# Reading a helical minibinder against a GIY-YIG nuclease family protein, mutation by mutation

The target is a GIY-YIG nuclease family protein from Halorubrum, possibly one domain of a longer protein. The binder is a 93-residue helical minibinder. Structures and outcomes alike are computed: a structure prediction model's own view of the interface ranks the variants, and no lab measurement is involved.

Target sequence: MSEVVYAIGISHLEYSGLKIMDIKIGKSTNIDNTLRQYSRGNRDIELLDMWTPNPDKNLSTAERGVHEVAEKYAYDKQSEKFVFLQGAYQDFAETVNILLRLCASRLS

Starting design: SEEEIEKYVEEGKELAKKIIKEYEEEGKSESILEYLLSQLLREVLRKKKELKEKGMEEEFEKYVESLISYLEEERPEIGEKARALIEAFVLRQ

Co-folded model of the target and the binder:
Amino acid sequence: MSEVVYAIGISHLEYSGLKIMDIKIGKSTNIDNTLRQYSRGNRDIELLDMWTPNPDKNLSTAERGVHEVAEKYAYDKQSEKFVFLQGAYQDFAETVNILLRLCASRLS
Amino acid sequence: SEEEIEKYVEEGKELAKKIIKEYEEEGKSESILEYLLSQLLREVLRKKKELKEKGMEEEFEKYVESLISYLEEERPEIGEKARALIEAFVLRQ
Repeated sequence: MSEVVYAIGISHLEYSGLKIMDIKIGKSTNIDNTLRQYSRGNRDIELLDMWTPNPDKNLSTAERGVHEVAEKYAYDKQSEKFVFLQGAYQDFAETVNILLRLCASRLS
Repeated sequence: SEEEIEKYVEEGKELAKKIIKEYEEEGKSESILEYLLSQLLREVLRKKKELKEKGMEEEFEKYVESLISYLEEERPEIGEKARALIEAFVLRQ
């Protein structure tokens, strides 16, 4: 029921008006449990976006699509970590929403 | 070695030149600057991992200083931001 591709901020830093977003993009079948696991070691975890696969795509295919859009920001593919300044993240998320036509959700 | 240090100094300068060229070609907008600074952080983090795995921390330090120094000399507005971001986000780790 809760199959999502998620983007979480695993750390953030604001310096001289610049916000750096250290992002992990992954997939989950239980987003509440996934967030609980991340929170065990890091109080700064923030759920930024969730995308539900369209009916004709499975979760892994949806995740691969999101990773392909994010590829130019990837600094550690093994850990699925990406670095953005805030405006670049906003552009990335808008691109995902428009081009992949996934059902986007945010918690706030 | 001194030969590898020279290699990474040149690589740092080449990244700086590429960033400046793209900034100028894309009209020097705030949005292109945030994109390019994101790319700068990405490349520096990838280089940090690569060189740490090879035991080449001195070469990484020279790469970063070459990159930042070139940016500060040629485009101070980019260089100032790049130094701040790298010191706060990359070197803190």

The starting design sits on the target with two helices. Helix 2 supplies most of the contacts. Its Glu34, Ser38, Gln39 and Arg42 hydrogen-bond to target backbone, its Leu37, Leu41 and Leu45 pack on Leu85, Ile20, Val83 and Tyr75 of the target, and its Lys49 forms a salt bridge with target Asp76. Helix 4 adds Lys81, Ala84, Leu85, Ala88 and Phe89, which lie against a mostly greasy strand surface including target Leu13, Tyr15, Leu18 and Ile20.

Each variant below is built on the parent, meaning the best design so far. A variant computed to beat the parent replaces it.

## p.Phe89Met

Phe89, on helix 4 of the binder, packs on target Leu13, Ile20, Asp22 and Val83. The mutation swaps its aromatic ring for a flexible, unbranched side chain that is still hydrophobic.

This is computed to be unfavorable, by a plain margin, so the parent keeps Phe89. The model cannot place Met89 reliably. The likely reason is that a flat, rigid ring fills this greasy patch better than a floppy chain does.

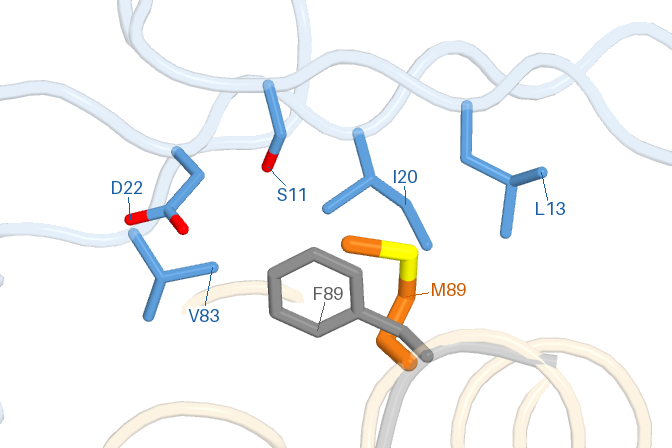
p.Phe89Met laid onto the parent's pose, with the old side chain gray, the new one orange, and target Leu13, Ile20, Asp22 and Val83 among the residues in blue. Only one of the repeated predictions is pictured each time, with dashes for its possible hydrogen bonds; the discussion ignores those that don't recur across predictions.

## p.Arg42Lys

Arg42 sits on helix 2, hydrogen-bonds to the backbone of target Glu71, Lys72 and Ala74, and packs on Lys72, Tyr73, Ala74 and Tyr75. Lysine keeps the positive charge but has a slimmer end group.

The variant outperforms the parent in silico, and Lys42 is carried forward. Lys42 hydrogen-bonds only to the backbone of Lys72 and packs on Tyr73, Ala74 and Tyr75. That is a shorter list than arginine's, so the contacts do not explain the gain; they show only that a slimmer positive residue is tolerated here.

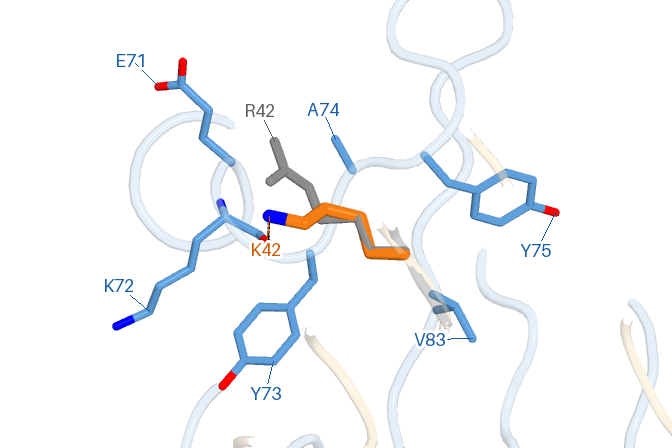
p.Arg42Lys beside target Glu71, Lys72, Tyr73, Ala74 and Tyr75.

## p.Glu34Met

Glu34, on helix 2, packs on target Leu85 and hydrogen-bonds to the backbone of Gly87. Methionine is similar in length but has neither the charge nor the carboxylate.

The variant underperforms in silico by a large margin, and the parent stands. The new side chain has no dependable position. Methionine could still pack on a leucine, so the probable loss is the polar, charged end that faces the Gly87 backbone.

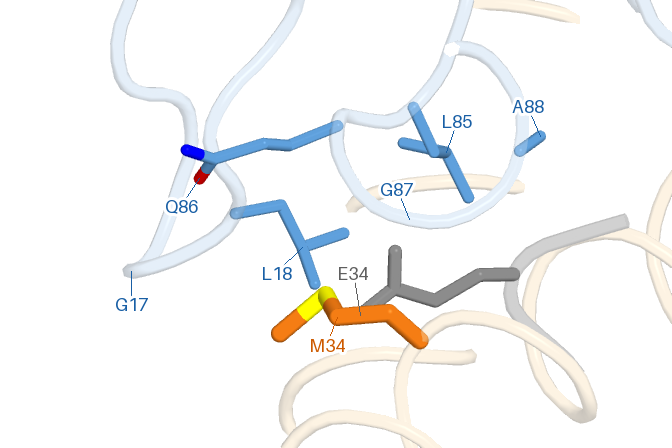
p.Glu34Met near target Leu18, Leu85, Gly87 and Ala88.

## p.Glu34Gln

Here the same Glu34, with the same contacts to target Leu85 and Gly87, becomes glutamine. This is a finer test, because glutamine nearly matches glutamate in size and can still hydrogen-bond, but it is neutral.

It is computed to be strongly unfavorable, and Glu34 stays. Gln34 is not placed with confidence either. This suggests that the negative charge itself matters, although no salt bridge at this position accounts for it.

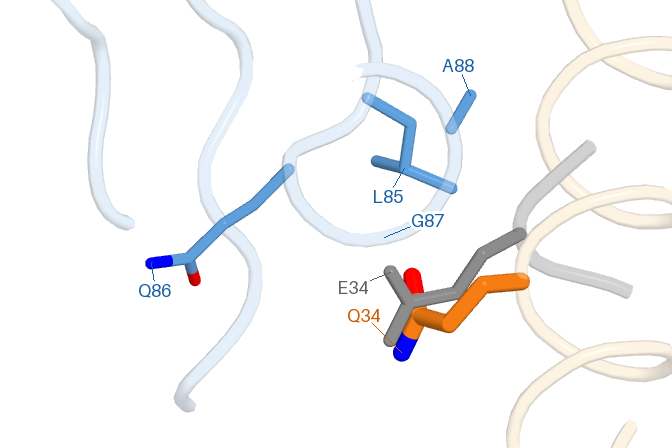
p.Glu34Gln near target Leu85, Gln86, Gly87 and Ala88.

## p.Leu45Ile

Leu45 lies further along helix 2 and packs on target Tyr75 and Val83. Isoleucine is just as large and as greasy, but it branches closer to the backbone.

The model sees next to no difference, and the parent keeps leucine. Ile45 still packs on Tyr75 but no longer on Val83. Similar size and hydrophobicity probably explain why so little changes.

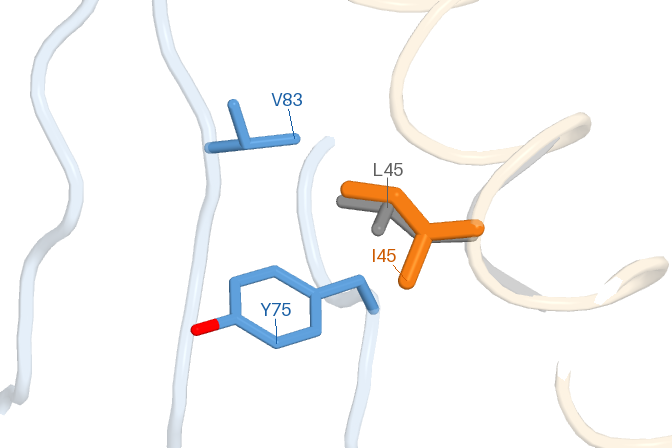
p.Leu45Ile against target Tyr75 and Val83.

## p.Glu34Met, p.Gln39Leu, p.Arg46Tyr and p.Lys81Ala

Four mutations arrive together. Glu34 makes the contacts already described. Gln39 hydrogen-bonds to the backbone of target Lys72. Arg46 hydrogen-bonds to the backbone of Ala74 and packs on Tyr75, with the like charge of target Lys77 close by. Lys81, on helix 4, packs on Leu18.

The combination falls far below the parent in silico, and none of it is kept. None of the four new side chains settles into a trusted position. Three polar contacts to target backbone are put at risk at once, which may explain the drop. p.Glu34Met is already strongly unfavorable alone, but the shares of the other three cannot be separated here.

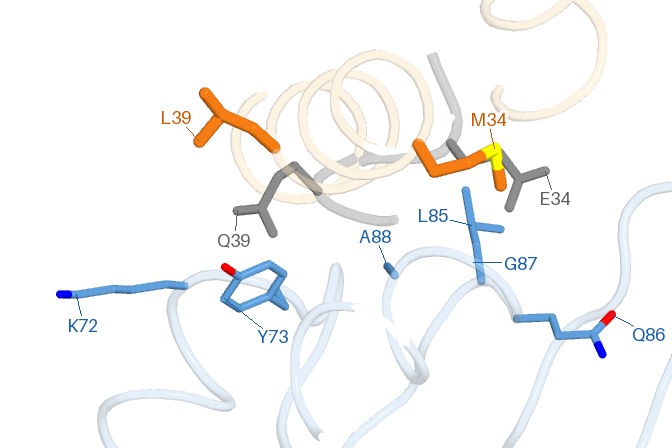
p.Glu34Met and p.Gln39Leu near target Lys72, Tyr73, Leu85 and Gly87.

## p.Lys81Tyr

Lys81 packs the greasy part of its long chain on target Leu18. Tyrosine replaces that flexible, charged chain with a bulky aromatic ring.

This is computed to be highly unfavorable, so Lys81 remains. Tyr81 has no reliable placement. A rigid ring may simply fit poorly where a slender chain lies, though the contacts alone do not explain so large a loss.

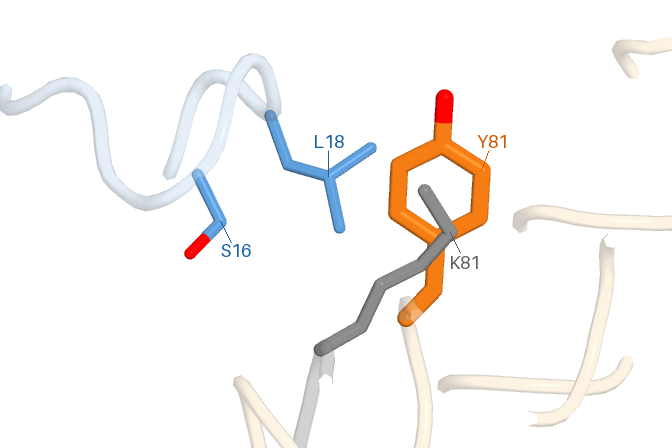
p.Lys81Tyr near target Ser16 and Leu18.

## p.Gln39Gly

Gln39 faces target Lys72 and hydrogen-bonds to its backbone. Glycine removes the side chain altogether.

The variant underperforms the parent heavily in silico, and Gln39 is retained. Gly39 makes no lasting contact with the target. With no side chain, it cannot replace the lost hydrogen bond, which is the simplest reading of the result.

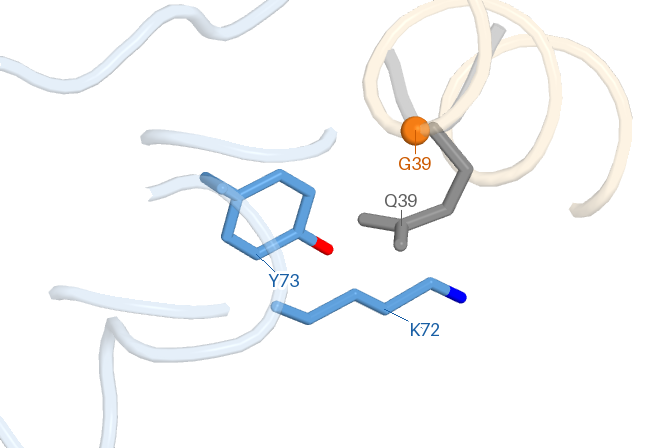
p.Gln39Gly near target Lys72 and Tyr73.

## p.Glu34Ile

Position 34 changes again, from the glutamate that packs on target Leu85 and hydrogen-bonds to the Gly87 backbone to a branched, purely hydrophobic isoleucine.

The prediction is much worse than for the parent, which is unchanged. Ile34's position is uncertain. As with methionine, a greasy side chain seems unable to stand in for a charged one here.

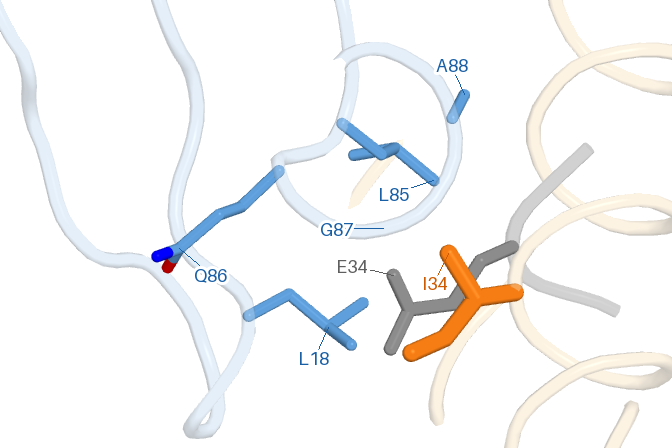
p.Glu34Ile near target Leu18, Leu85, Gly87 and Ala88.

## p.Leu41Phe, p.Arg46His, p.Ala84Leu and p.Phe89Ser

This variant changes both helices. Leu41 packs on target Ile20 and Val83, and Arg46 on Tyr75 while hydrogen-bonding to the Ala74 backbone. On helix 4, Ala84 packs on Tyr15, and Phe89 on Leu13, Ile20 and Asp22.

The set is computed to be far less favorable than the parent, and all four are dropped. The model is unsure of every replacement. Serine is small and polar where Phe89 met a greasy patch, so it is a plausible contributor, but the blame cannot be divided among the four.

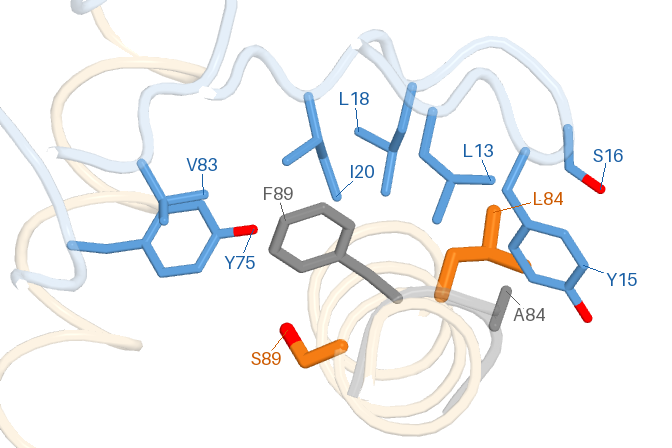
p.Phe89Ser and p.Ala84Leu near target Leu13, Tyr15, Leu18 and Ile20.

## p.Leu85Pro

The binder's Leu85, in the middle of helix 4, packs on target Leu18, Ile20 and the target's own Leu85. Proline is also nonpolar, but it disrupts helices.

The variant does far worse than the parent in silico, and leucine stays. Pro85 has no trustworthy pose. The likely cause is damage to the helix that carries the neighboring contacts, rather than a loss of greasiness.

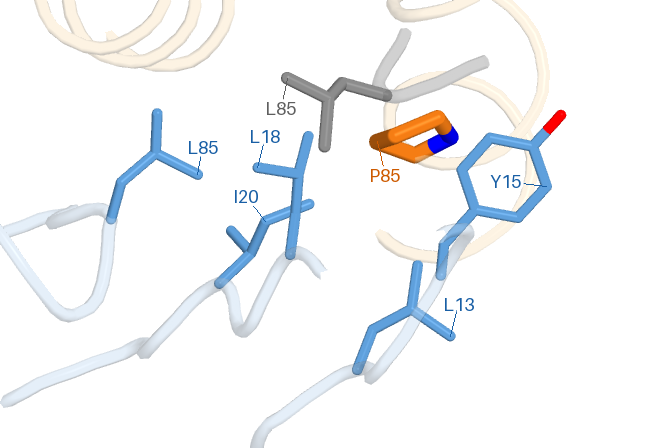
p.Leu85Pro near target Tyr15, Leu18, Ile20 and Leu85.

## p.Ala84Gly

Ala84 packs its small methyl group on target Tyr15. Glycine removes even that, and it usually makes a helix more flexible.

The variant outperforms the parent in silico, and Gly84 joins Lys42 in the new parent. Gly84 has only marginal contact with Tyr15. A little extra room beside the bulky tyrosine may help, but the contacts do not prove it.

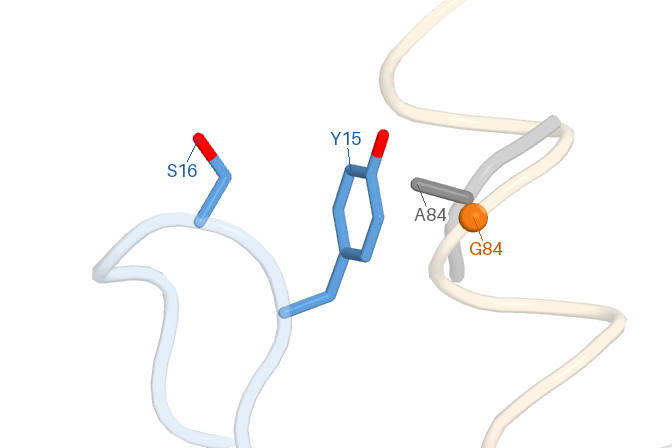
p.Ala84Gly beside target Tyr15 and Ser16.

## p.Ser29Thr, p.Glu53Lys, p.Arg75Glu and p.Leu85Met

Of these four mutations, only the last is at the interface. Ser29, Glu53 and Arg75 have no steady contact with the target, while the binder's Leu85 packs on target Leu18, Ile20 and Leu85.

Together they are computed to be favorable, and all four enter the parent. Met85 packs on Tyr15, Leu18 and Ile20, gaining the tyrosine and giving up target Leu85, while Phe89 loses its contact with Val83. Methionine's flexibility may let it reach Tyr15, but the gain belongs to the set, since no variant isolates one member.

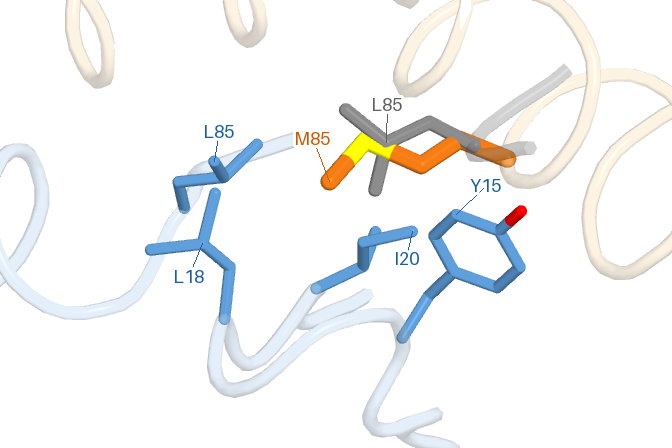
p.Leu85Met near target Tyr15, Leu18, Ile20 and Leu85.

## p.Glu34Gly

In the new parent, Glu34 packs on target Leu18 as well as Leu85 and still hydrogen-bonds to the Gly87 backbone. Glycine strips the side chain away.

A large predicted loss follows, and Glu34 stays. Gly34 is not confidently positioned. Both the charge and the packing surface are gone, which fits the pattern at this position.

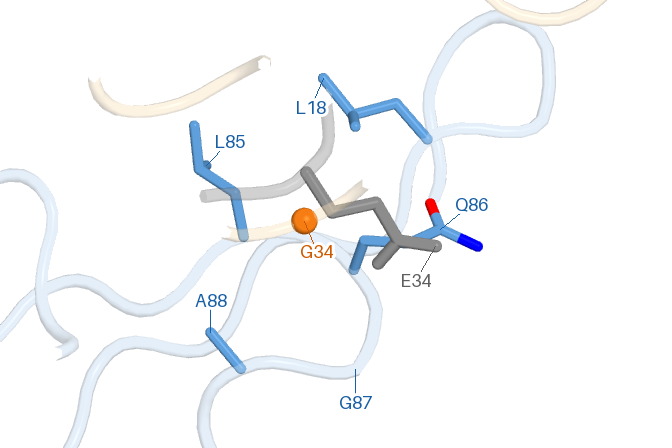
p.Glu34Gly near target Leu18, Leu85, Gly87 and Ala88.

## p.Glu34Val

Valine offers Glu34's neighbors, target Leu18 and Leu85, a compact greasy surface, but nothing polar for the Gly87 backbone.

It is computed to be far less favorable than the parent, which does not change. Val34 lacks a dependable pose. Once more, hydrophobicity does not seem to make up for the missing acid.

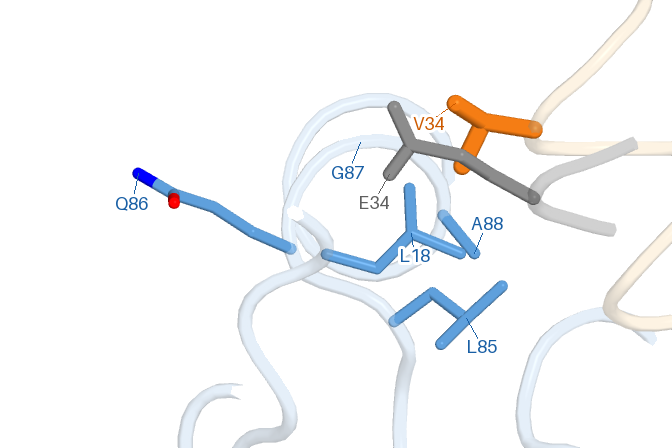
p.Glu34Val near target Leu18, Leu85, Gly87 and Ala88.

## p.Glu30Val

Glu30, one turn earlier on helix 2, has only a faint contact with target Leu18. Valine trades its charge for a small hydrophobic side chain.

The variant is computed to be roughly level with the parent, which keeps Glu30. Val30 makes no stable contact with the target. Little was at stake at this edge position, so little changes.

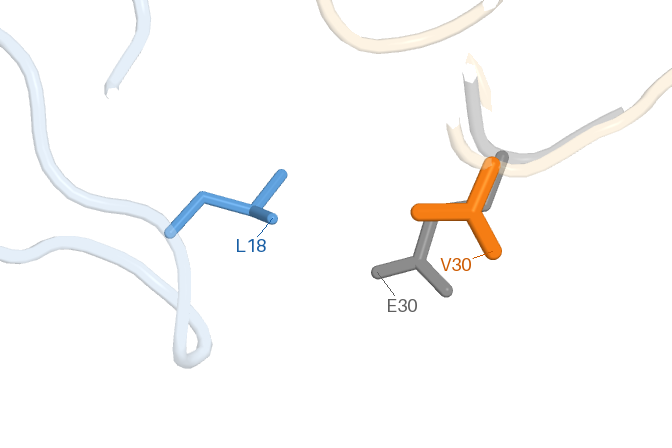
p.Glu30Val near target Leu18.

## p.Glu30Leu

Leucine is a longer greasy replacement for Glu30, and so a better candidate for reaching target Leu18.

Again the prediction hardly moves, and the parent stands. Leu30 touches Leu18 only slightly, much as glutamate does. The extra length brings no real new packing, which probably explains the flat result.

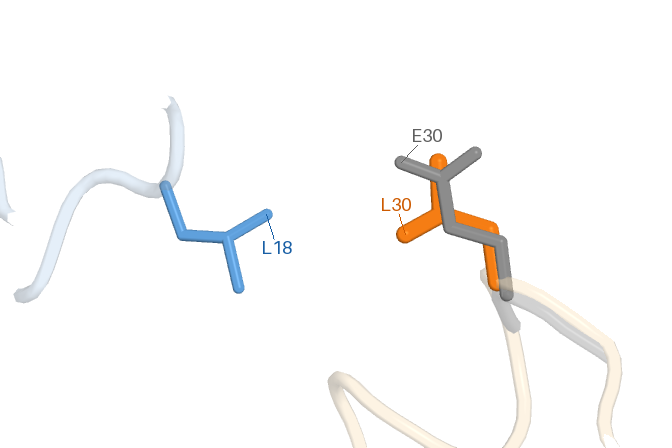
p.Glu30Leu near target Leu18.

## p.Ser38Leu

Ser38, at the heart of helix 2, packs on target Tyr73 and Phe84 and hydrogen-bonds to the backbone of Leu85. Leucine is larger and cannot make that hydrogen bond.

This variant is computed to be strongly unfavorable, and serine remains. Leu38 has no confident placement. A bulky, nonpolar side chain is probably a poor match for a close, polar contact.

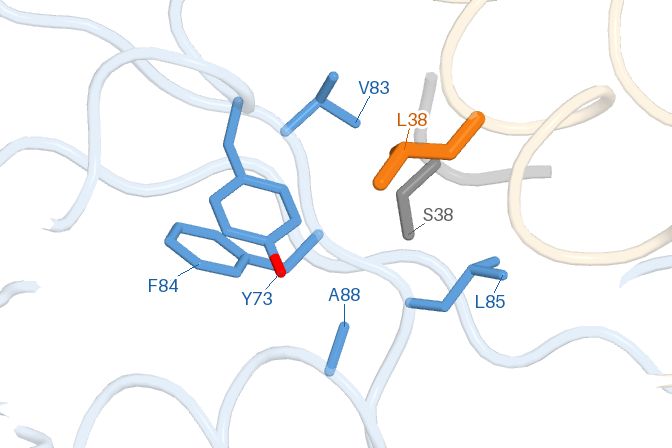
p.Ser38Leu near target Tyr73, Phe84, Leu85 and Ala88.

## p.Leu45Phe

Leu45 packs on target Tyr75 and Val83. Phenylalanine stays hydrophobic but adds a large aromatic ring.

It underperforms the parent by a wide margin in silico, so Leu45 is kept. The model does not settle on a position for Phe45. Since isoleucine is tolerated here, excess size is the likelier problem.

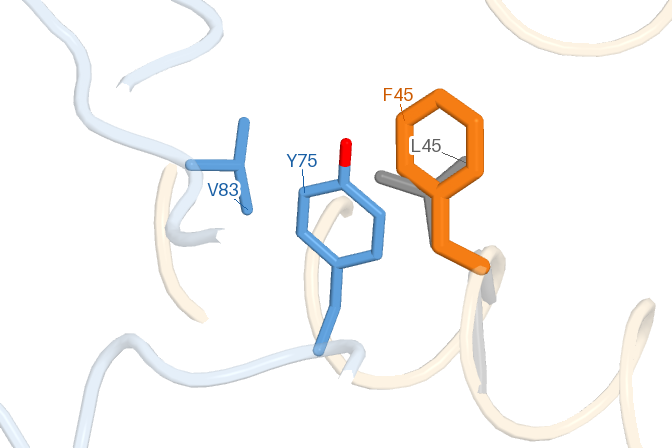
p.Leu45Phe laid onto the parent's pose, near target Tyr75 and Val83.

## The best design, and what this target wants

The best design is the parent that came out of the p.Ser29Thr, p.Glu53Lys, p.Arg75Glu and p.Leu85Met set, which also carries p.Arg42Lys and p.Ala84Gly. It is computed to be far more favorable than the starting design.

Final design: SEEEIEKYVEEGKELAKKIIKEYEEEGKTESILEYLLSQLLKEVLRKKKELKKKGMEEEFEKYVESLISYLEEEEPEIGEKARGMIEAFVLRQ

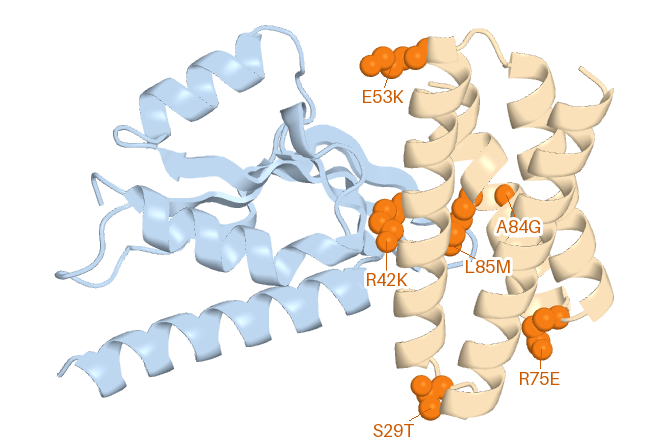
The whole final complex, with the target pale blue, the binder pale orange, and the side chains that differ from the start as orange spheres.

The predictions favor a helix 2 that meets the target's exposed backbone with polar side chains. Position 34 is the clearest case: they favor glutamate there and disfavor every replacement tried, whether neutral, greasy or absent. They also favor a small hydroxyl residue at 38 and glutamine at 39, and at 42 they prefer lysine to arginine. Position 45 suits a mid-sized aliphatic side chain facing target Tyr75 and Val83, not a phenylalanine.

On helix 4, the predictions favor an aromatic residue at 89 over methionine, lysine over tyrosine at 81, and glycine over alanine at 84, beside target Tyr15. Position 85 wants a flexible greasy side chain and no proline; methionine looks at least compatible, though its own share of the gain is unknown. Position 30 seems to matter little. Overall, the predictions advise against trading the polar contacts of helix 2 for grease, crowding snug positions, or breaking a helix that carries contacts.